The target is an HTH hxlR-type domain-containing protein from Bacilli.

Target sequence: MKSETENNCLTGDYGFENIERLVTMIGGKWKIQIIYHLSGNPNIRYGQLKRKIPEVSHKILSAQLKDLEKDKLILRIEHDEVVPRVEYLLTELGRSLLPVYEVFGNWCDENKHIFRRVEI

Starting antibody Fv, numbered sequentially along each chain: VH: EVQLVQSGAEVKKPGASVKVSCKASGYTFTKSYMHWVRQAPGQGLEWIGGIEPAIDFTKYRRKFQGRVTMTADTSTSTVYMELSSLRSEDTAVYYCTRVDLPKIPTYFDYWGQGTLVTVSS VL: DVQVTQSPSSLSASVGDRVTITCRSSQSIKGRFTPDDLSWYLHKPGKAPQLLIYGASNRASGVPDRFSGSGSGTDFTLTISSLQPEDFATYYCLQYYNSLFTFGQGTKVEIK

Predicted complex (target, then binder):
Amino acid sequence: MKSETENNCLTGDYGFENIERLVTMIGGKWKIQIIYHLSGNPNIRYGQLKRKIPEVSHKILSAQLKDLEKDKLILRIEHDEVVPRVEYLLTELGRSLLPVYEVFGNWCDENKHIFRRVEI
Amino acid sequence: EVQLVQSGAEVKKPGASVKVSCKASGYTFTKSYMHWVRQAPGQGLEWIGGIEPAIDFTKYRRKFQGRVTMTADTSTSTVYMELSSLRSEDTAVYYCTRVDLPKIPTYFDYWGQGTLVTVSS
Amino acid sequence: DVQVTQSPSSLSASVGDRVTITCRSSQSIKGRFTPDDLSWYLHKPGKAPQLLIYGASNRASGVPDRFSGSGSGTDFTLTISSLQPEDFATYYCLQYYNSLFTFGQGTKVEIK
């Protein structure tokens, strides 16, 4: 019979499978930027979000949003109005990732020199 | 107007279960998440857990895990909290309360009237 | 788990007094992605709790100007600038972090 400690990511029967899935769910150039802007701009429309990430194409942004919705990290709210209005917001599950991103940010700040050497 | 109406008072014996309902009206039910908070006699407020109906996501305080189940019925705009293996210290007034999505920062804006659950032999 | 401590646990004050209540969290929640998610509630016997302050410092709709919130990180304060007879109640802070809510233990304000 397995204990609760045996079911932890990295140390139990799960091995690395759950952390690998997490990396897939949130990985890539665009998903962290989308989550960041949703965390600061609740109830944002597609066009507003696109303006905050001008370098992403419409095709890529749409696909990224669909992936995040499929993973239940964001909600897409469609308002039934004369002019269609679609808004995006973080779910509670999506918001629970923000502390994880904070740890990433802290690590990057503590190791800035690694990134400057790569750029040079 | 936003209203949260809870089921009536319950008297239970130790070891039994109780299921409290909270019917929501006056807003789009799936654009919020519902939480349960209790107050035992002479004690402060204690958060139990919550449910986000739109994605069927629940989160419970660790001390209640294994004893509490929260469910939502979107067709009736009703949330249920079931607490099992009742003990005398579960005697409390139980409140449902709402977080309106997409609220940031996060806070409880509307509250139900409370449901007294009494656990006695 | 985040621990949230209020002080004082109770106080007695006269109408017109300035009252301050503090809330201290064991862990800062303010960061690059989130503002301080701390709110304050008033609770009177026989009634549901009532929101006063959200996001550390924003007054909720209909809350009198005498109520104000301040602080960030781990230390937060609720101030009642001029205590009124209707302010007799127990006050709670509430911290949100990582899908969890934690109430302070409460501060009972008695008006003499």
């Amino acid at each position: 019979m397995k204990s609760e400690t045996e079911n932890n990511c990295l140390t139990g029967d799960y091995g690395f499978e759950n952390i690998e899935r997490l990396v897939t769910m949130i990985g890539g150039k665009w998903k962290i930027q989308i989550i960041y802007h949703l965390s600061g701009n609740p109830n944002i429309r597609y066009g507003q979000l696109k303006r905050k990430i001008p370098e992403v194409s419409h095709k890529i942004l749409s696909a990224q949003l669909k992936d995040l919705e499929k993973d239940k990290l964001i909600l897409r709210i469609e308002h039934d109005e004369v002019v269609p209005r679609v808004e995006y917001l973080l779910t509670e599950l999506g918001r629970s990732l923000l502390p994880v991103y904070e740890v990433f940010g802290n690590w990057c700040d503590e190791n800035k020199h690694i990134f400057r050497r790569v750029e040079i | 107007e936003v209203q949260l109406v809870q089921s009536g008072a319950e008297v239970k014996k130790p070891g039994a279960s109780v299921k409290v309902s909270c019917k929501a009206s006056g807003y789009t039910f799936t654009k919020s998440y519902m939480h349960w908070v209790r107050q035992a006699p002479g004690q402060g407020l204690e958060w139990i857990g919550g449910i986000e109906p739109a994605i069927d996501f629940t989160k419970y305080r660790r001390k209640f895990q294994g004893r509490v189940t929260m469910t939502a019925d979107t067709s009736t705009s009703t949330v249920y909290m079931e607490l099992s293996s009742l003990r005398s210290e579960d005697t409390a007034v139980y409140y449902c309360t709402r977080v309106d999505l997409p609220k940031i920062p996060t806070y409880f804006d509307y509250w139900g009237q409370g449901t007294l659950v009494t656990v006695s032999s | 788990d985040v621990q949230v401590t209020q002080s004082p646990s109770s106080l007695s004050a006269s109408v017109g007094d300035r009252v301050t209540i503090t809330c201290r969290s064991s862990q800062s929640i303010k960061g690059r992605f989130t503002p301080d998610d701390l709110s304050w509630y008033l609770h009177k016997p026989g009634k549901a709790p009532q929101l006063l302050i959200y996001g550390a410092s924003n007054r909720a709709s209909g809350v009198p100007d005498r109520f104000s919130g301040s602080g960030s990180g781990t230390d937060f304060t609720l101030t009642i600038s001029s205590l009124q007879p209707e302010d007799f109640a127990t006050y709670y802070c509430l911290q949100y972090y990582n899908s969890l809510f934690t109430f302070g233990q409460g501060t009972k304000v008695e008006i003499k």

All structures here are computed models, and the effects on binding are estimates that no experiment has tested.

## Mutant 1: heavy-chain 103 and 104

We begin in CDR-H3 with heavy-chain p.Lys103Glu/p.Ile104Gly. In the starting design, Lys103 only grazes target Arg95, while Ile104 rests against target Ser39.

The mutant is predicted to bind worse, so the starting design remains the current lead. Neither new residue can be placed reliably. Glycine probably gives up packing and loosens the loop, but we cannot separate that from the charge reversal next door.

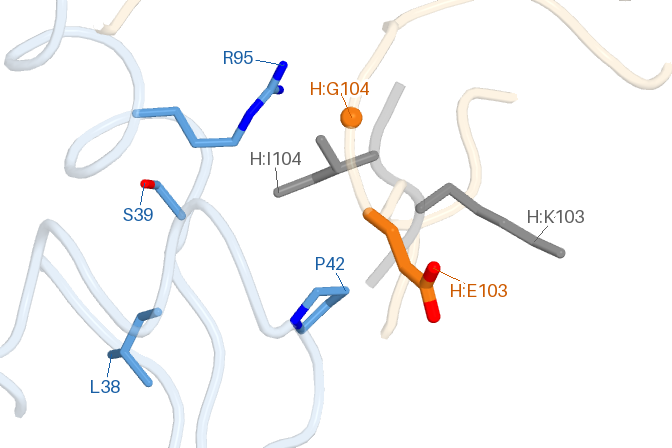
Heavy-chain p.Lys103Glu/p.Ile104Gly, with old side chains in gray, new ones in orange, and target Leu38, Ser39, Pro42 and Arg95 in blue. In every panel, a dashed line is a polar contact in that particular model; the text follows the consensus of the predictions, so the two can differ.

## Mutant 2: heavy-chain 30

Heavy-chain p.Thr30Tyr replaces a CDR-H1 threonine that makes no consistent contact with the target.

The modelled interface improves, and this becomes the current lead. Tyr30 reaches target Ile77, and heavy-chain Lys103 gains a backbone hydrogen bond to target Arg95. A large ring plausibly covers hydrophobic surface that threonine is too short to reach.

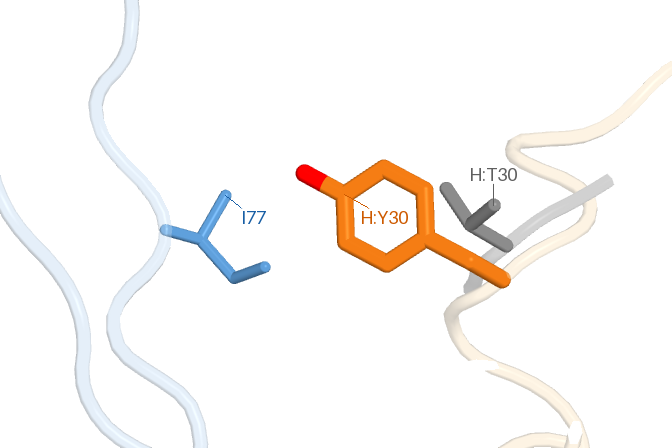
Heavy-chain p.Thr30Tyr beside target Ile77.

## Mutant 3: heavy-chain 52 and light-chain 99

Next comes heavy-chain p.Glu52Asn/light-chain p.Ser99Tyr. Glu52, in CDR-H2, lies against target Thr91 and Glu92 and hydrogen-bonds to the Glu92 backbone. Ser99, in CDR-L3, also hydrogen-bonds to Glu92.

Computed binding goes down sharply, and both mutations are dropped. The model leaves the placement of both new residues uncertain. Shortening one side chain and greatly enlarging the other likely disrupts the fit around Glu92, though either mutation could be mainly responsible.

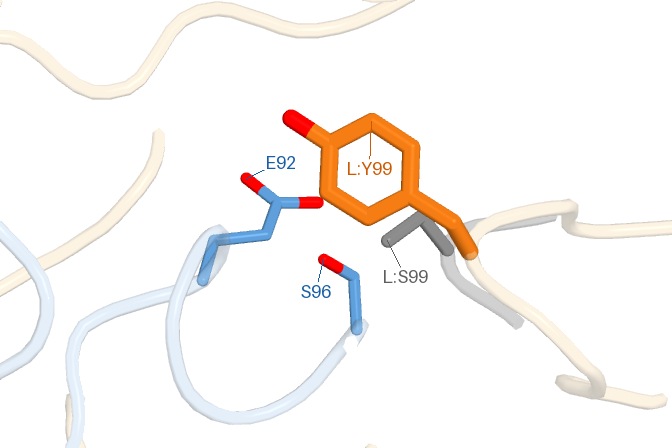
Light-chain p.Ser99Tyr with target Glu92 and Ser96.

## Mutant 4: heavy-chain 102

Heavy-chain p.Pro102Thr removes a CDR-H3 proline that sits against target Pro42 and Leu89.

This mutant comes out ahead in the prediction and is carried forward. Thr102 contacts target Asn43 instead. Nearby, heavy-chain Leu101 gains packing and a backbone hydrogen bond with target Arg95, and heavy-chain Ile104 reaches target Gly40, while light-chain Tyr96 loses its Arg95 contact. Releasing proline's backbone constraint may let the whole loop settle more comfortably.

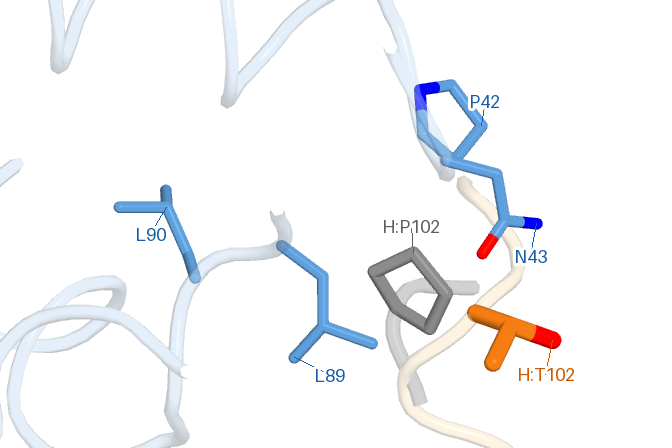
Heavy-chain p.Pro102Thr among target Pro42, Asn43, Leu89 and Leu90.

## Mutant 5: light-chain 34

In CDR-L1, light-chain p.Thr34Met changes a residue lying against helical target residues Leu98 and Pro99.

Computed binding is essentially unchanged, and Thr34 stays. Methionine keeps those contacts and adds packing and a backbone hydrogen bond with target Glu102. The contacts alone do not explain why this brings no benefit.

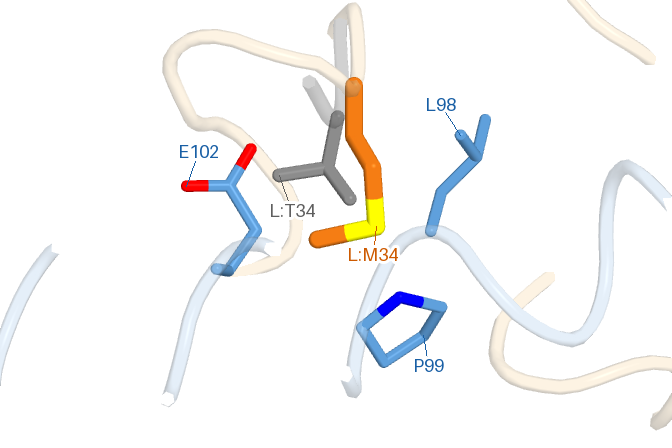
Light-chain p.Thr34Met with target Leu98, Pro99 and Glu102.

## Mutant 6: heavy-chain 30

Heavy-chain p.Tyr30Phe takes the hydroxyl off a tyrosine that, in the current lead, only skims target Leu75.

The mutation is predicted to be tolerated, without gain, so Tyr30 is retained. Phenylalanine makes the same marginal contact, suggesting that the hydroxyl is dispensable. Since the earlier packing on target Ile77 has not persisted, it is only a tentative explanation for the ring's advantage over threonine.

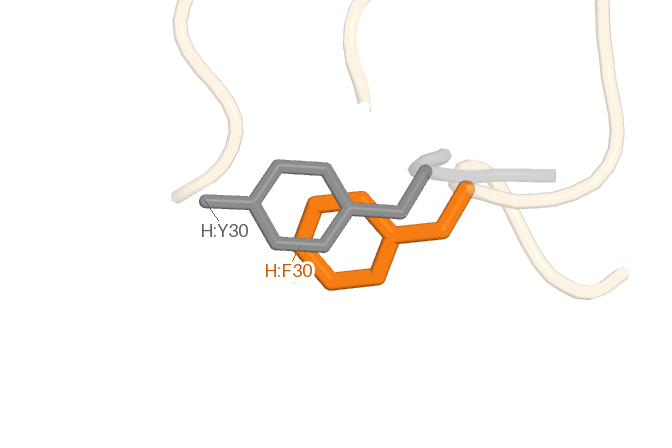
Heavy-chain p.Tyr30Phe, with no target residue near enough to be drawn.

## Mutant 7: heavy-chain 102

Heavy-chain p.Thr102Asn exchanges one small polar residue for another at the contact with target Asn43.

The two come out level in the prediction, and the current lead keeps threonine. Asparagine also rests on Asn43. This fits the idea that losing proline matters more than which of these side chains replaces it.

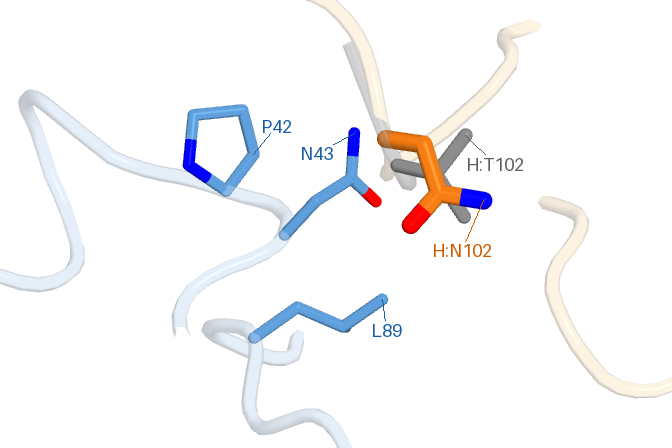
Heavy-chain p.Thr102Asn near target Pro42, Asn43 and Leu89.

## Mutant 8: heavy-chain 101

Heavy-chain p.Leu101Asp puts an acid in CDR-H3, where leucine lies against target Arg95 and hydrogen-bonds to it through its own backbone.

The modelled interface deteriorates, so Leu101 stays. Aspartate keeps the backbone bond but loses the packing and forms no salt bridge with the arginine. Light-chain Thr34 also loses contact with target Pro99. A short carboxylate is probably costly to desolvate here and a poor substitute for leucine's nonpolar surface.

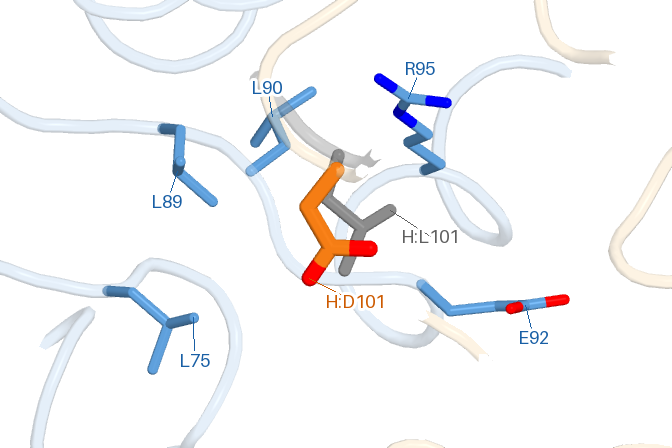
Heavy-chain p.Leu101Asp with target Leu75, Leu89, Leu90, Glu92 and Arg95.

## Mutant 9: heavy-chain 57

Heavy-chain p.Phe57Ser replaces a CDR-H2 ring that lies across target Glu92 and Leu93.

The change is predicted to be damaging and is not kept. Serine finds no lasting contact, and heavy-chain Leu101 loses its packing against target Arg95. The ring likely covers Leu93 and the aliphatic part of Glu92, which a small polar side chain cannot do.

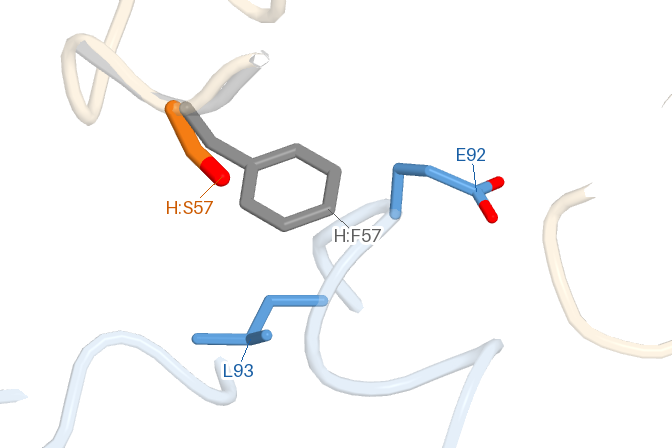
Heavy-chain p.Phe57Ser opposite target Glu92 and Leu93.

## Mutant 10: heavy-chain 31

Back in CDR-H1, heavy-chain p.Lys31Pro replaces a lysine that leans on target Ile77.

Computed binding goes up, and Pro31 joins the current lead. It holds the Ile77 contact and adds target Leu89. A compact nonpolar ring seems better suited than a flexible, charged chain to these hydrophobic strand residues, and it may also steady the loop.

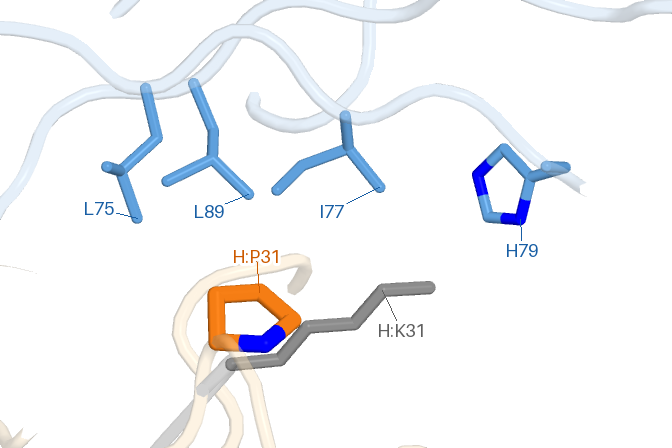
Heavy-chain p.Lys31Pro with target Leu75, Ile77, His79 and Leu89.

## Mutant 11: light-chain 97

Light-chain p.Tyr97Phe alters a CDR-L3 tyrosine that rests on target Pro99.

The mutant is predicted to bind about as well as the current lead, which keeps Tyr97. Phenylalanine makes the same contact, so the hydroxyl appears to contribute little.

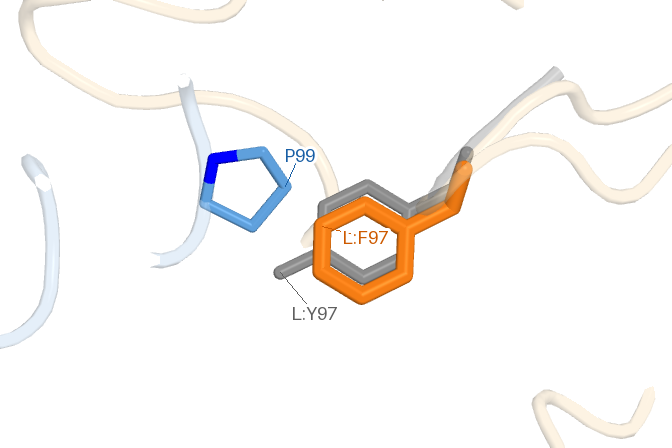
Light-chain p.Tyr97Phe beside target Pro99.

## Mutant 12: heavy-chain 101 and 104

Heavy-chain p.Leu101Glu/p.Ile104Tyr returns to CDR-H3. Leu101 has its packing and backbone hydrogen bond with target Arg95, and Ile104 now touches target Pro42.

The pair comes out behind in the prediction and is set aside. Tyr104 still touches Pro42, but Glu101 loses the Arg95 interactions and brings negative charge close to target Glu92. Heavy-chain Lys103 also loses its backbone bond to Arg95, although light-chain Arg32 gains a hydrogen bond to the backbone of target Glu102. Together with the aspartate result, this suggests that position 101 disfavors acids, but Tyr104 may share the blame.

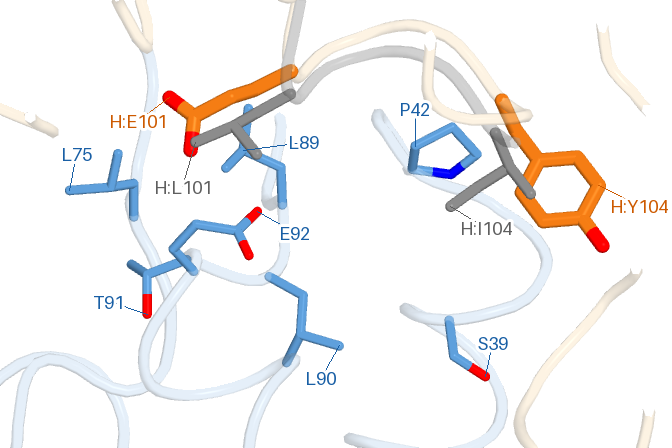
Heavy-chain p.Leu101Glu/p.Ile104Tyr with target residues including Ser39, Pro42, Leu89 and Glu92.

## Mutant 13: heavy-chain 33 and light-chain 96

Heavy-chain p.Tyr33Arg/light-chain p.Tyr96Lys makes tyrosines in CDR-H1 and CDR-L3 into basic residues. Both rings lie against target Glu92, and Tyr96 also hydrogen-bonds to it.

The combination is predicted to be advantageous and becomes the current lead. Lys96 forms a salt bridge with Glu92, while Arg33 packs against it. Heavy-chain Glu52 and light-chain Ser99 gain packing there too, and light-chain Arg32 gains a hydrogen bond to the backbone of target Glu102. Meanwhile, target Arg95 loses its interactions with heavy-chain Leu101 and its bond to the heavy-chain Lys103 backbone. Charge complementarity around Glu92 probably outweighs those losses, though this mutant alone cannot apportion the credit.

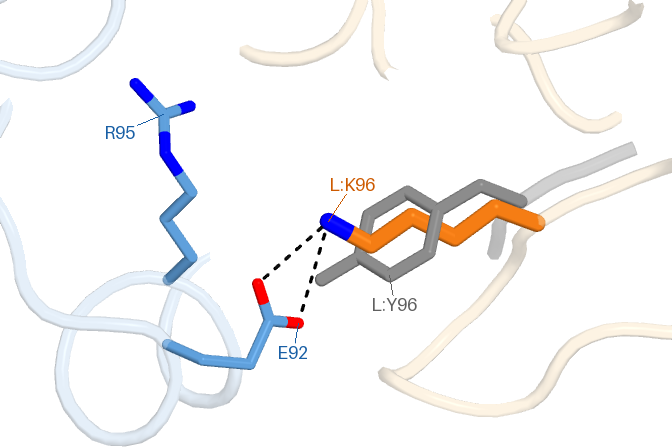
Light-chain p.Tyr96Lys with target Glu92 and Arg95.

## Mutant 14: light-chain 96

Light-chain p.Lys96Tyr puts tyrosine back in place of the lysine salt-bridged to target Glu92, leaving heavy-chain Arg33 in place.

This mutant is predicted to bind worse, so Lys96 stays. Tyrosine recovers its hydrogen bond and packing with Glu92. Arg33 now forms a salt bridge to that glutamate, while heavy-chain Glu52 loses its packing there. Lysine therefore contributes in its own right in this background, probably through a well-placed charge that Arg33 cannot fully replace.

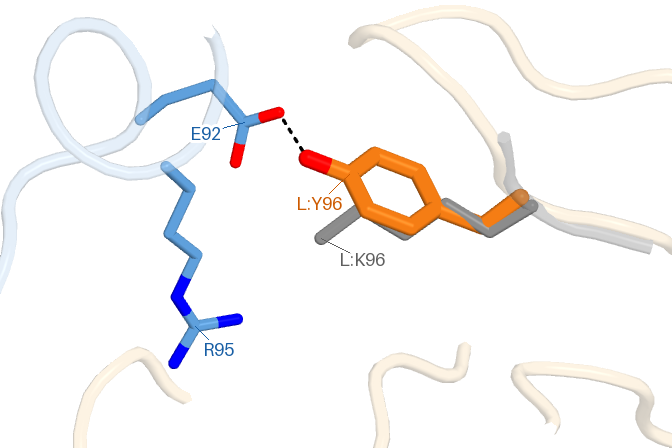
Light-chain p.Lys96Tyr with target Glu92 and Arg95.

## The resulting design

Mutant 13 is the best overall, carrying heavy-chain p.Thr30Tyr/p.Lys31Pro/p.Tyr33Arg/p.Pro102Thr and light-chain p.Tyr96Lys. It is predicted to bind far better than the starting design, with moderate confidence in the modelled interface.

Final sequence: VH: EVQLVQSGAEVKKPGASVKVSCKASGYTFYPSRMHWVRQAPGQGLEWIGGIEPAIDFTKYRRKFQGRVTMTADTSTSTVYMELSSLRSEDTAVYYCTRVDLTKIPTYFDYWGQGTLVTVSS VL: DVQVTQSPSSLSASVGDRVTITCRSSQSIKGRFTPDDLSWYLHKPGKAPQLLIYGASNRASGVPDRFSGSGSGTDFTLTISSLQPEDFATYYCLQKYNSLFTFGQGTKVEIK

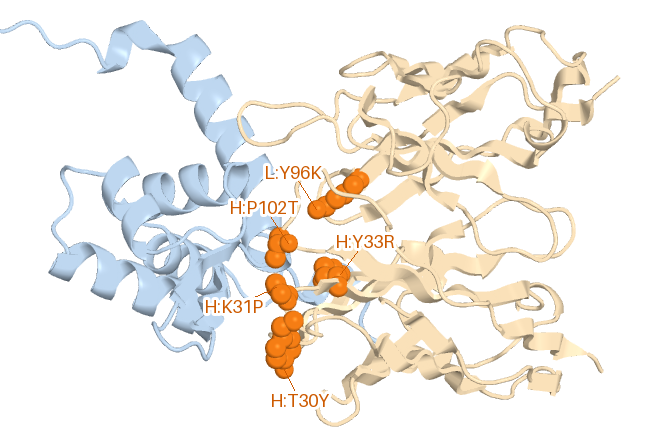
The whole final complex, with the target in pale blue, the binder in pale orange, and side chains that differ from the start as orange spheres.

## What the target wants

The predictions favor a binder organized around target Glu92, with lysine at light-chain 96 for a salt bridge and an aromatic ring at heavy-chain 57 for packing. They also favor keeping heavy-chain Glu52 and light-chain Ser99, though these are tested only as a pair. Heavy-chain Arg33 fits alongside them, but its own benefit is not established.

In the heavy chain, the models prefer compact, nonpolar proline at 31 against target Ile77 and Leu89, an aromatic at 30, and a small polar residue at 102 beside target Asn43. Proline is thus favored in one loop and disfavored in another. In the light chain, Arg32 forms salt bridges with target Glu102 and Asp109, and Phe33 sits among target Tyr36, Leu98 and Tyr101. Neither is varied, so the case for a base and an aromatic there rests on modelled contacts alone.

Methionine at light-chain 34 and hydroxyl removal at heavy-chain 30 or light-chain 97 offer no predicted gain. The predictions argue against an acid at heavy-chain 101, serine at heavy-chain 57, the glutamate and glycine pair at heavy-chain 103 and 104, and above all asparagine at heavy-chain 52 combined with tyrosine at light-chain 99.